# Side-chain substitutions in a minibinder against a flavodoxin-like protein

A proline in a surface loop marks one edge of the site studied here, its ring surrounded by side chains from two helices of an 83-residue minibinder. The target is a flavodoxin-like fold domain-containing protein from Bacillota. All structures and binding effects described below are computed, and none has been measured.

Target sequence: MKLLFVNACIRDEKSRTYELCKDFLEKFKKAKQGEFWEIEELKLDELNIEPHSKTSLANRDKMISAGNFDDEEFTFAKQFIEADMVLVGAPYWDLSFPAKLKIYLERCSVTGLTFIYTPEGIPKGQCKAEKLIYLTTSGSAIADFNLGYEYVKSLCCNLFGLKKTYFAAAEELDIIGKDVKKIMDDTKDKITDIVRAL

Starting binder: SHMSPSEQRRDQLERAEAVRDELAEVMAANEGRLDRRNRNFIEAIQEHLEAAREAVKTNLERAEGLVRQAEQYLLILQRRLAQ

Computed backbone of the complex, before any changes:
Amino acid sequence: MKLLFVNACIRDEKSRTYELCKDFLEKFKKAKQGEFWEIEELKLDELNIEPHSKTSLANRDKMISAGNFDDEEFTFAKQFIEADMVLVGAPYWDLSFPAKLKIYLERCSVTGLTFIYTPEGIPKGQCKAEKLIYLTTSGSAIADFNLGYEYVKSLCCNLFGLKKTYFAAAEELDIIGKDVKKIMDDTKDKITDIVRAL
Amino acid sequence: SHMSPSEQRRDQLERAEAVRDELAEVMAANEGRLDRRNRNFIEAIQEHLEAAREAVKTNLERAEGLVRQAEQYLLILQRRLAQ
Repeated sequence: MKLLFVNACIRDEKSRTYELCKDFLEKFKKAKQGEFWEIEELKLDELNIEPHSKTSLANRDKMISAGNFDDEEFTFAKQFIEADMVLVGAPYWDLSFPAKLKIYLERCSVTGLTFIYTPEGIPKGQCKAEKLIYLTTSGSAIADFNLGYEYVKSLCCNLFGLKKTYFAAAEELDIIGKDVKKIMDDTKDKITDIVRAL
Repeated sequence: SHMSPSEQRRDQLERAEAVRDELAEVMAANEGRLDRRNRNFIEAIQEHLEAAREAVKTNLERAEGLVRQAEQYLLILQRRLAQ
């Protein structure tokens, strides 16, 4: 079985979001040690991917129309459809997530791979995964503006066909007077609860 | 176009039947190997063919689009099963 770790944490070892992801992965491995799970980490910062252009879309659409998904264009969509579970680690930036995650998700959103359509034009998800875990950290309170998570949740559940998402955030890490260690530890306790529910 | 509306309807129905017959052969040849994703493609192909047979009565452009989509999904299914 495969866990796909979509790592949108730009600062790697200095990323607090990445710290939460490592905590999740350690607990996940321990909880699943009676099963064979491969963890496939995709570091988005290391990818040479760009937003679609007029030309890149035209080329992609030709290949889709021919039913031909052999090109490297479809590497990420193929990887995503074969995952049994997905972990997304993305810091809370501008009410959302870092731009490379959006670019990655555009490369994953391929009709004939991650989803297909009914005759009425309603998407049917094609992904094997049923569960997604979204981990984030924010300098301020997220409050009612969790737009990055809500976008990923909606895309994965309504287009790719995943069934459930789990969310944890360590918030207010840059607020003067907040106990950062306690906030991180409390979030890691929530991660333990998430792993028990997987 | 070089075809009359009546000829276009016949062409679309023949294409739809060809897809249906080929799908039946693919399903028979792969019994027991069809995962959830393959079954989703099969259902989508069958739904598109049913909608196309209805659409040829009143909307040839829609019927053509539905048949073309069924053909595309069949091609994708066949390529997956050939791996």

The binder's helix 2 runs from the target's Ile81 and Glu82, past Gln126 and Ile116, to that proline, Pro119. Helix 3 also reaches Ile116 and Pro119, and covers the target's segment from Ile64 to Phe69. Each trial modifies the best design so far, initially the starting binder, and is judged against it.

## 1. R36Q/A44L

With R36Q/A44L, predicted binding suffers greatly. The binder's Arg36 hydrogen-bonds to the backbone of the target's Cys127, whereas the shorter glutamine finds no lasting partner. Leucine at 44 packs against the target's Ile116, which alanine only grazes. New hydrogen bonds appear elsewhere, but the binder's Arg37 and Phe41 lose packing against the target's Gln126 and Gly112, respectively. The bulkier leucine may shift the helix, although either substitution could be responsible.

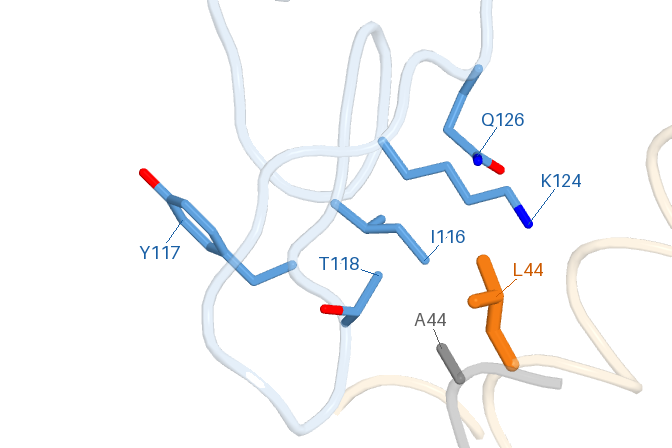
A44L beside the target's Ile116, Tyr117 and Thr118, with the old side chain in gray, the new one in orange and target residues in blue. Throughout, dashed lines are the polar contacts of just the one model drawn; a bond that most other predictions lack is treated as absent in the text.

## 2. R36Y/E47N

With R36Y/E47N, the binder likely ranks alongside the best design so far, which stays in place. Tyrosine at 36 trades the hydrogen bond to the target's Cys127 for one to the Gln126 backbone, and packs on that residue too. Asparagine at 47 rests against the target's Pro119 as glutamate does, suggesting that this contact needs no charge.

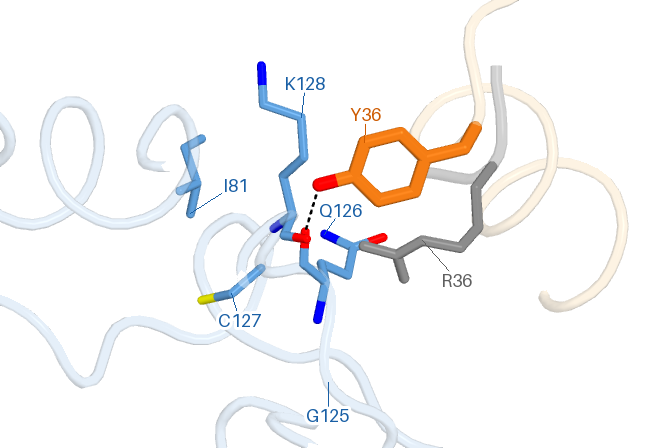
R36Y near the target's Gln126, Cys127 and Lys128.

## 3. R37Y/L75M

Once R37Y/L75M is in the sequence, predicted affinity is essentially unchanged, and the pair is not kept. The binder's Arg37 forms a salt bridge with the target's Glu82 and both packs on and hydrogen-bonds to Ile81 and Gln126. Tyrosine keeps the packing, extends it to Leu113 and bonds to the Gly112 backbone instead. The binder's Arg80 takes over the salt bridge, which may compensate. Methionine at 75 preserves leucine's contact with the target's Ala66.

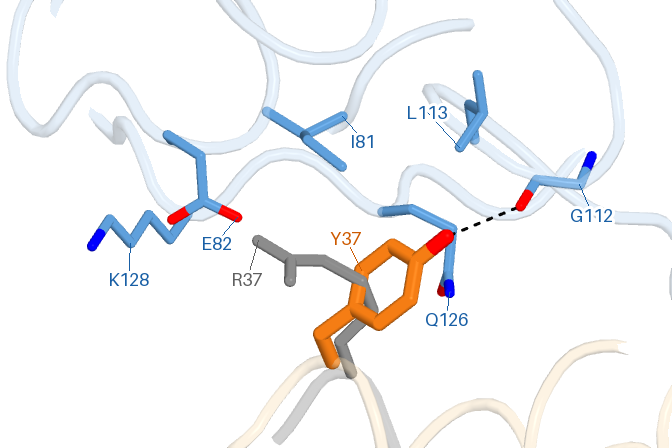
R37Y among the target's Ile81, Glu82, Gly112, Leu113 and Gln126.

## 4. L75H/R79K

In the case of L75H/R79K, modelled binding weakens. Histidine at 75 gives up leucine's packing on the target's Ala66 and only brushes the loop. Lysine at 79 loses arginine's packing and backbone hydrogen bond at the target's Gly67. Both changes plausibly loosen the end of helix 3.

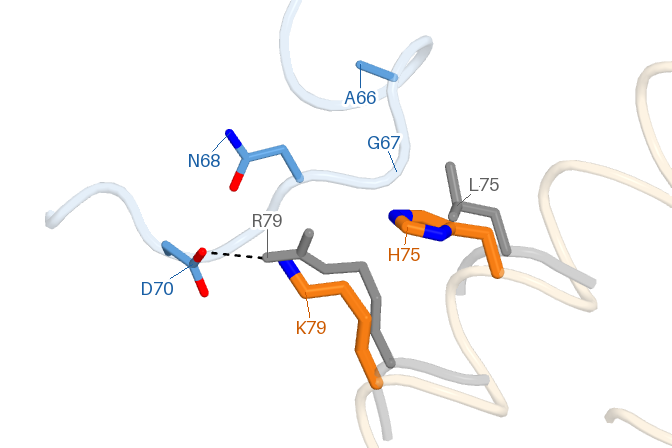
L75H and R79K beside the target's Ala66, Gly67, Asn68 and Asp70.

## 5. R37K/E47I

The R37K/E47I variant likely ranks below the best design so far. Lysine at 37 retains the salt bridge to the target's Glu82, but loses both backbone hydrogen bonds and sits near the like-charged Lys128. Its single amine seems a poor replacement for arginine's broad guanidinium group. Isoleucine at 47 still packs on the target's Pro119, while the binder's Tyr73 loses its hydrogen bond to the target's Tyr117 backbone.

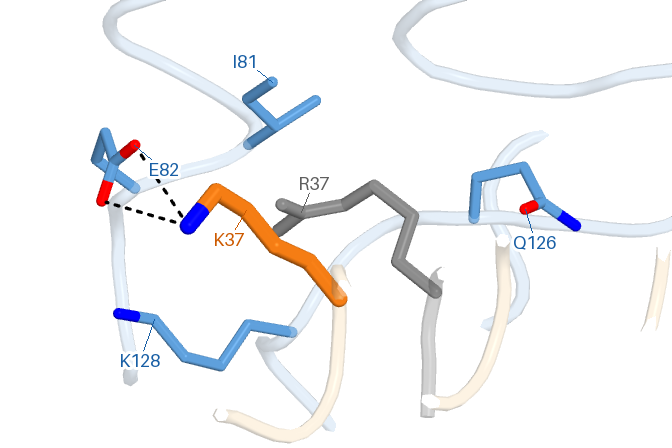
R37K with the target's Ile81, Glu82, Gln126 and Lys128.

## 6. R36Q/H48L

With R36Q/H48L in place, affinity is expected to be much lower. Glutamine at 36 again fails to engage the target. The binder's His48 packs on the target's Thr118 and Pro119, while leucine reaches only the proline. A flat, polar ring may suit this spot better, though the two losses cannot be separated here.

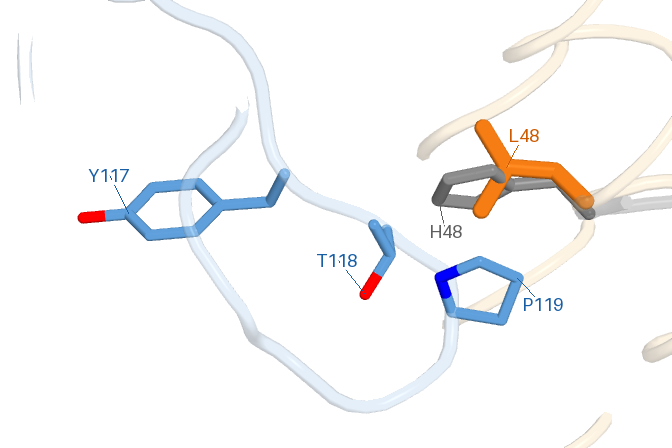
H48L beside the target's Tyr117, Thr118 and Pro119.

## 7. R36E/L75F

For R36E/L75F, computed binding declines. Glutamate at 36 cannot donate arginine's hydrogen bond and makes no stable contact. Phenylalanine at 75 packs on the target's Gly67 instead of Ala66, and the binder's Arg79 loses its hydrogen bond to that glycine. The rigid ring may crowd its neighbour.

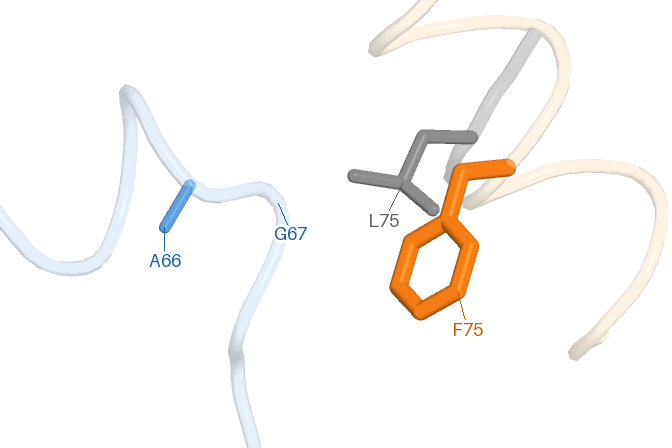
L75F next to the target's Ala66 and Gly67.

## 8. E43I/E47P

Carrying E43I/E47P, the binder likely falls far below the best design so far. No reliable bound arrangement emerges, so new contacts cannot be assigned. Beforehand, the binder's Glu43 only grazes the target's Lys124, and Glu47 packs on Pro119. Proline lacks the backbone amide hydrogen needed within a helix, making distortion of helix 2 a reasonable but unproven explanation.

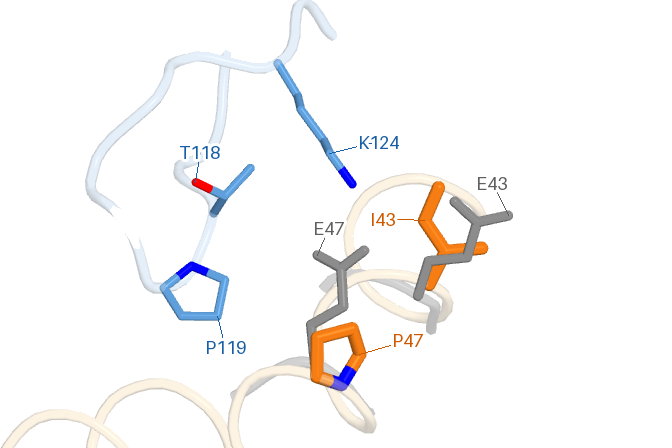
E43I and E47P, overlaid on the earlier design's pose, near the target's Thr118, Pro119 and Lys124.

## 9. R37K/E47D

Once R37K/E47D is introduced, predicted affinity drops sharply. Of arginine's contacts at 37, lysine keeps only the salt bridge with the target's Glu82. Aspartate at 47 still touches the target's Pro119, but is less favourable in helices than glutamate. Taken with trial 5, this suggests that positive charge alone is insufficient at 37.

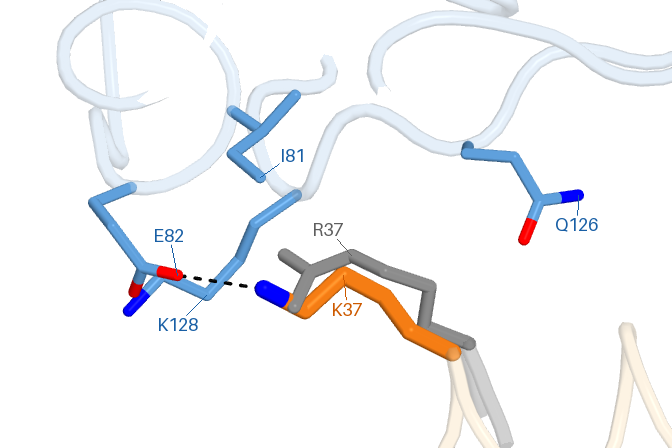
R37K among the target's Ile81, Glu82, Gln126 and Lys128.

## 10. R36Q/E47S

As for R36Q/E47S, predicted binding is about the same, and the starting binder remains the best design so far. Glutamine at 36 once more lacks arginine's hydrogen bond, while serine at 47 maintains contact with the target's Pro119. Unless serine offsets a penalty, that bond is dispensable. Suspicion in trials 1 and 6 therefore shifts toward A44L and H48L.

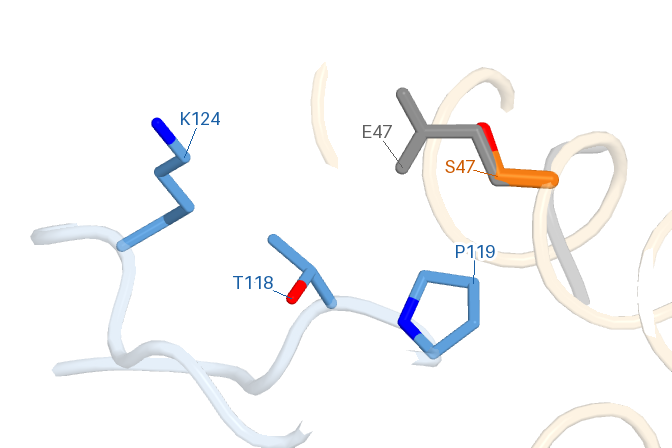
E47S near the target's Thr118, Pro119 and Lys124.

## 11. A44M/Q72H

With A44M/Q72H, the binder likely ranks above the best design so far, and both substitutions are carried forward. Methionine at 44 spans the target's Ile116, Thr118 and Lys124, where alanine makes little contact. Its flexible, unbranched chain may fit more readily than leucine. Histidine at 72 retains glutamine's hydrogen bond to the target's Ile64 backbone and its contact with Ser65, while adding packing on Ile64. Either gain could matter.

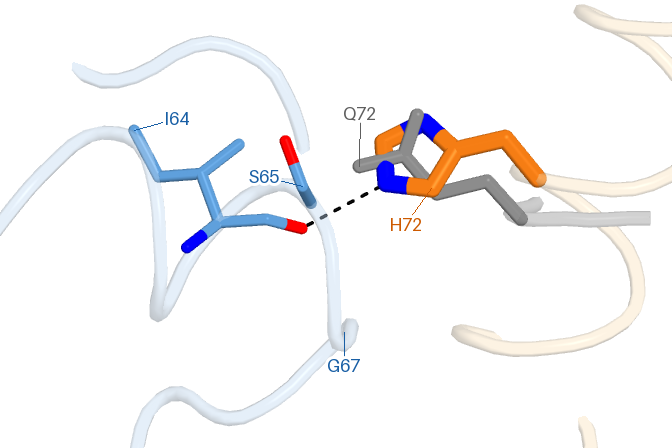
Q72H beside the target's Ile64, Ser65 and Gly67.

## 12. E47N/Y73F

When E47N/Y73F enters the sequence, expected affinity is far lower, and the complex cannot be modelled with confidence. Previously, the binder's Glu47 touches the target's Pro119, and its Tyr73 packs on Ile116 while hydrogen-bonding to the Tyr117 backbone. Phenylalanine lacks the hydroxyl for that bond. Since E47N appears tolerated in trial 2, Y73F is the likelier cause.

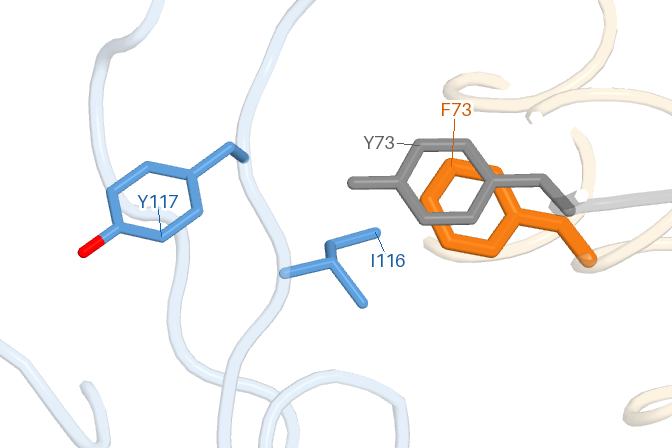
Y73F with the target's Ile116 and Tyr117.

## 13. F41Y/H72F

In the case of F41Y/H72F, predicted binding improves, and this becomes the best design so far. Tyrosine at 41 keeps phenylalanine's packing on the target's Ile116 and Gln126, and adds hydrogen bonds to Gln126 and the Gly112 backbone. Phenylalanine at 72 surrenders histidine's hydrogen bond and packs on the target's Ile64 and Gly112. The binder's Ile76 also gains contact with that glycine. Closer coverage around it may explain the joint benefit.

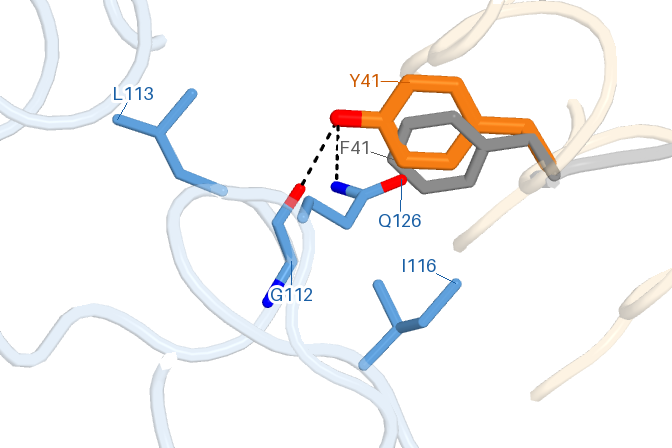
F41Y among the target's Gly112, Leu113, Ile116 and Gln126.

## 14. H48F/Y73F

The H48F/Y73F variant likely ranks far below the best design so far, with no dependable placement on the target. It replaces the histidine lying on the target's Thr118 and Pro119 and removes the hydroxyl that bonds to the Tyr117 backbone. A second collapse with Y73F strengthens the case for that hydroxyl, but leaves the effect of H48F unresolved.

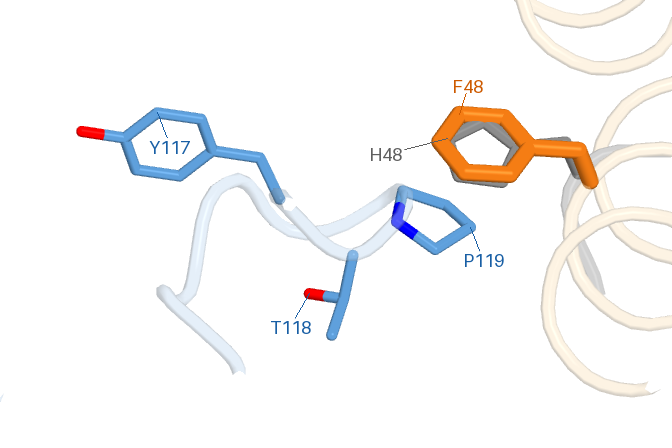
H48F beside the target's Tyr117, Thr118 and Pro119.

## 15. A52F/L75R

Once A52F/L75R is present, predicted affinity is higher, and the pair is retained. Arginine at 75 keeps leucine's packing on the target's Ala66, gives up Gly67 and adds a hydrogen bond to the Ser65 backbone. Its long stem and polar tip seem suited to this exposed backbone. The binder's Phe72 also gains packing on the target's Ser65. Neither alanine nor phenylalanine at 52 makes steady contact, so the interface does not explain any contribution from A52F.

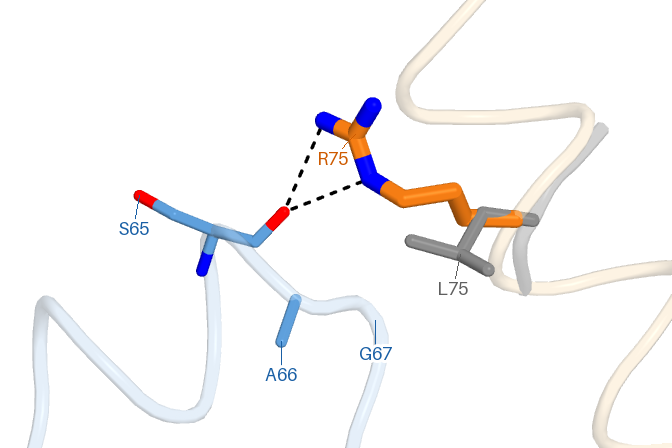
L75R next to the target's Ser65, Ala66 and Gly67.

## 16. L66F/I76E

For L66F/I76E, modelled binding deteriorates severely, no trustworthy complex emerges, and the pair is discarded. The binder's Leu66 originally packs on the target's Pro119, and its Ile76 on Gly67, Phe69 and Gly112. Glutamate would bring a charge into that largely nonpolar contact, while phenylalanine may crowd the proline. Either could disrupt the interface.

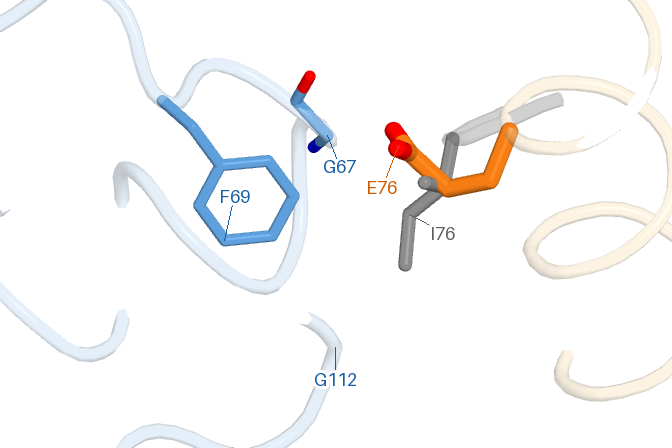
I76E with the target's Gly67, Phe69 and Gly112.

## What the predictions favour

The best design overall comes from trial 15. It carries F41Y/A44M/A52F/Q72F/L75R, has a confidently modelled interface and is predicted to bind far better than the starting binder.

Final binder: SHMSPSEQRRDQLERAEAVRDELAEVMAANEGRLDRRNRNYIEMIQEHLEAFREAVKTNLERAEGLVRQAEFYLRILQRRLAQ

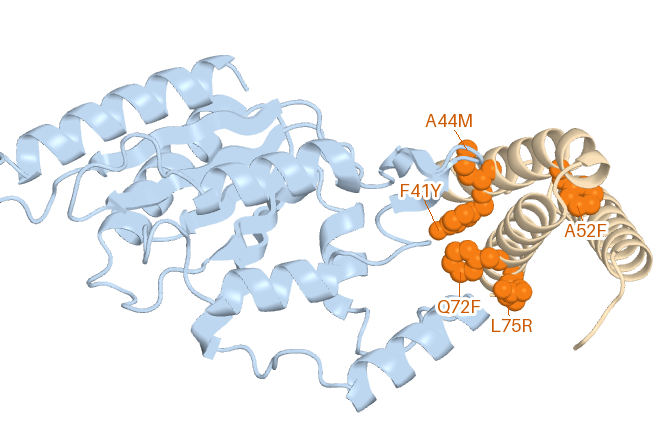
The final complex, with the target in pale blue, the binder in pale orange and side chains that differ from the start as orange spheres.

The predictions favour side chains that combine packing with hydrogen bonds to the target's backbone. On the binder, these are tyrosine at 73 for the target's Tyr117, tyrosine at 41 for Gly112 and arginine at 75 for Ser65. Nonpolar binder residues fill the space between them: Met44 on the target's Ile116 and Thr118, Phe72 on Ile64 and Gly112, and Ile76 on Phe69. The binder's His48 and Leu66 are best left against the target's Pro119.

At the edges, the final model pairs the binder's Arg37, Glu43 and Arg79 with the target's Glu82, Lys124 and Asp70, respectively. Binder positions 36 and 47 appear more permissive, and tyrosine can serve at 37.

Because every substitution is tested with a partner, the warnings remain inferences. The predictions argue against removing the hydroxyl at binder position 73, placing a charge at 76 or putting proline in helix 2. They also disfavour lysine at 37 or 79, leucine at 44 or 48, and histidine or phenylalanine at 75.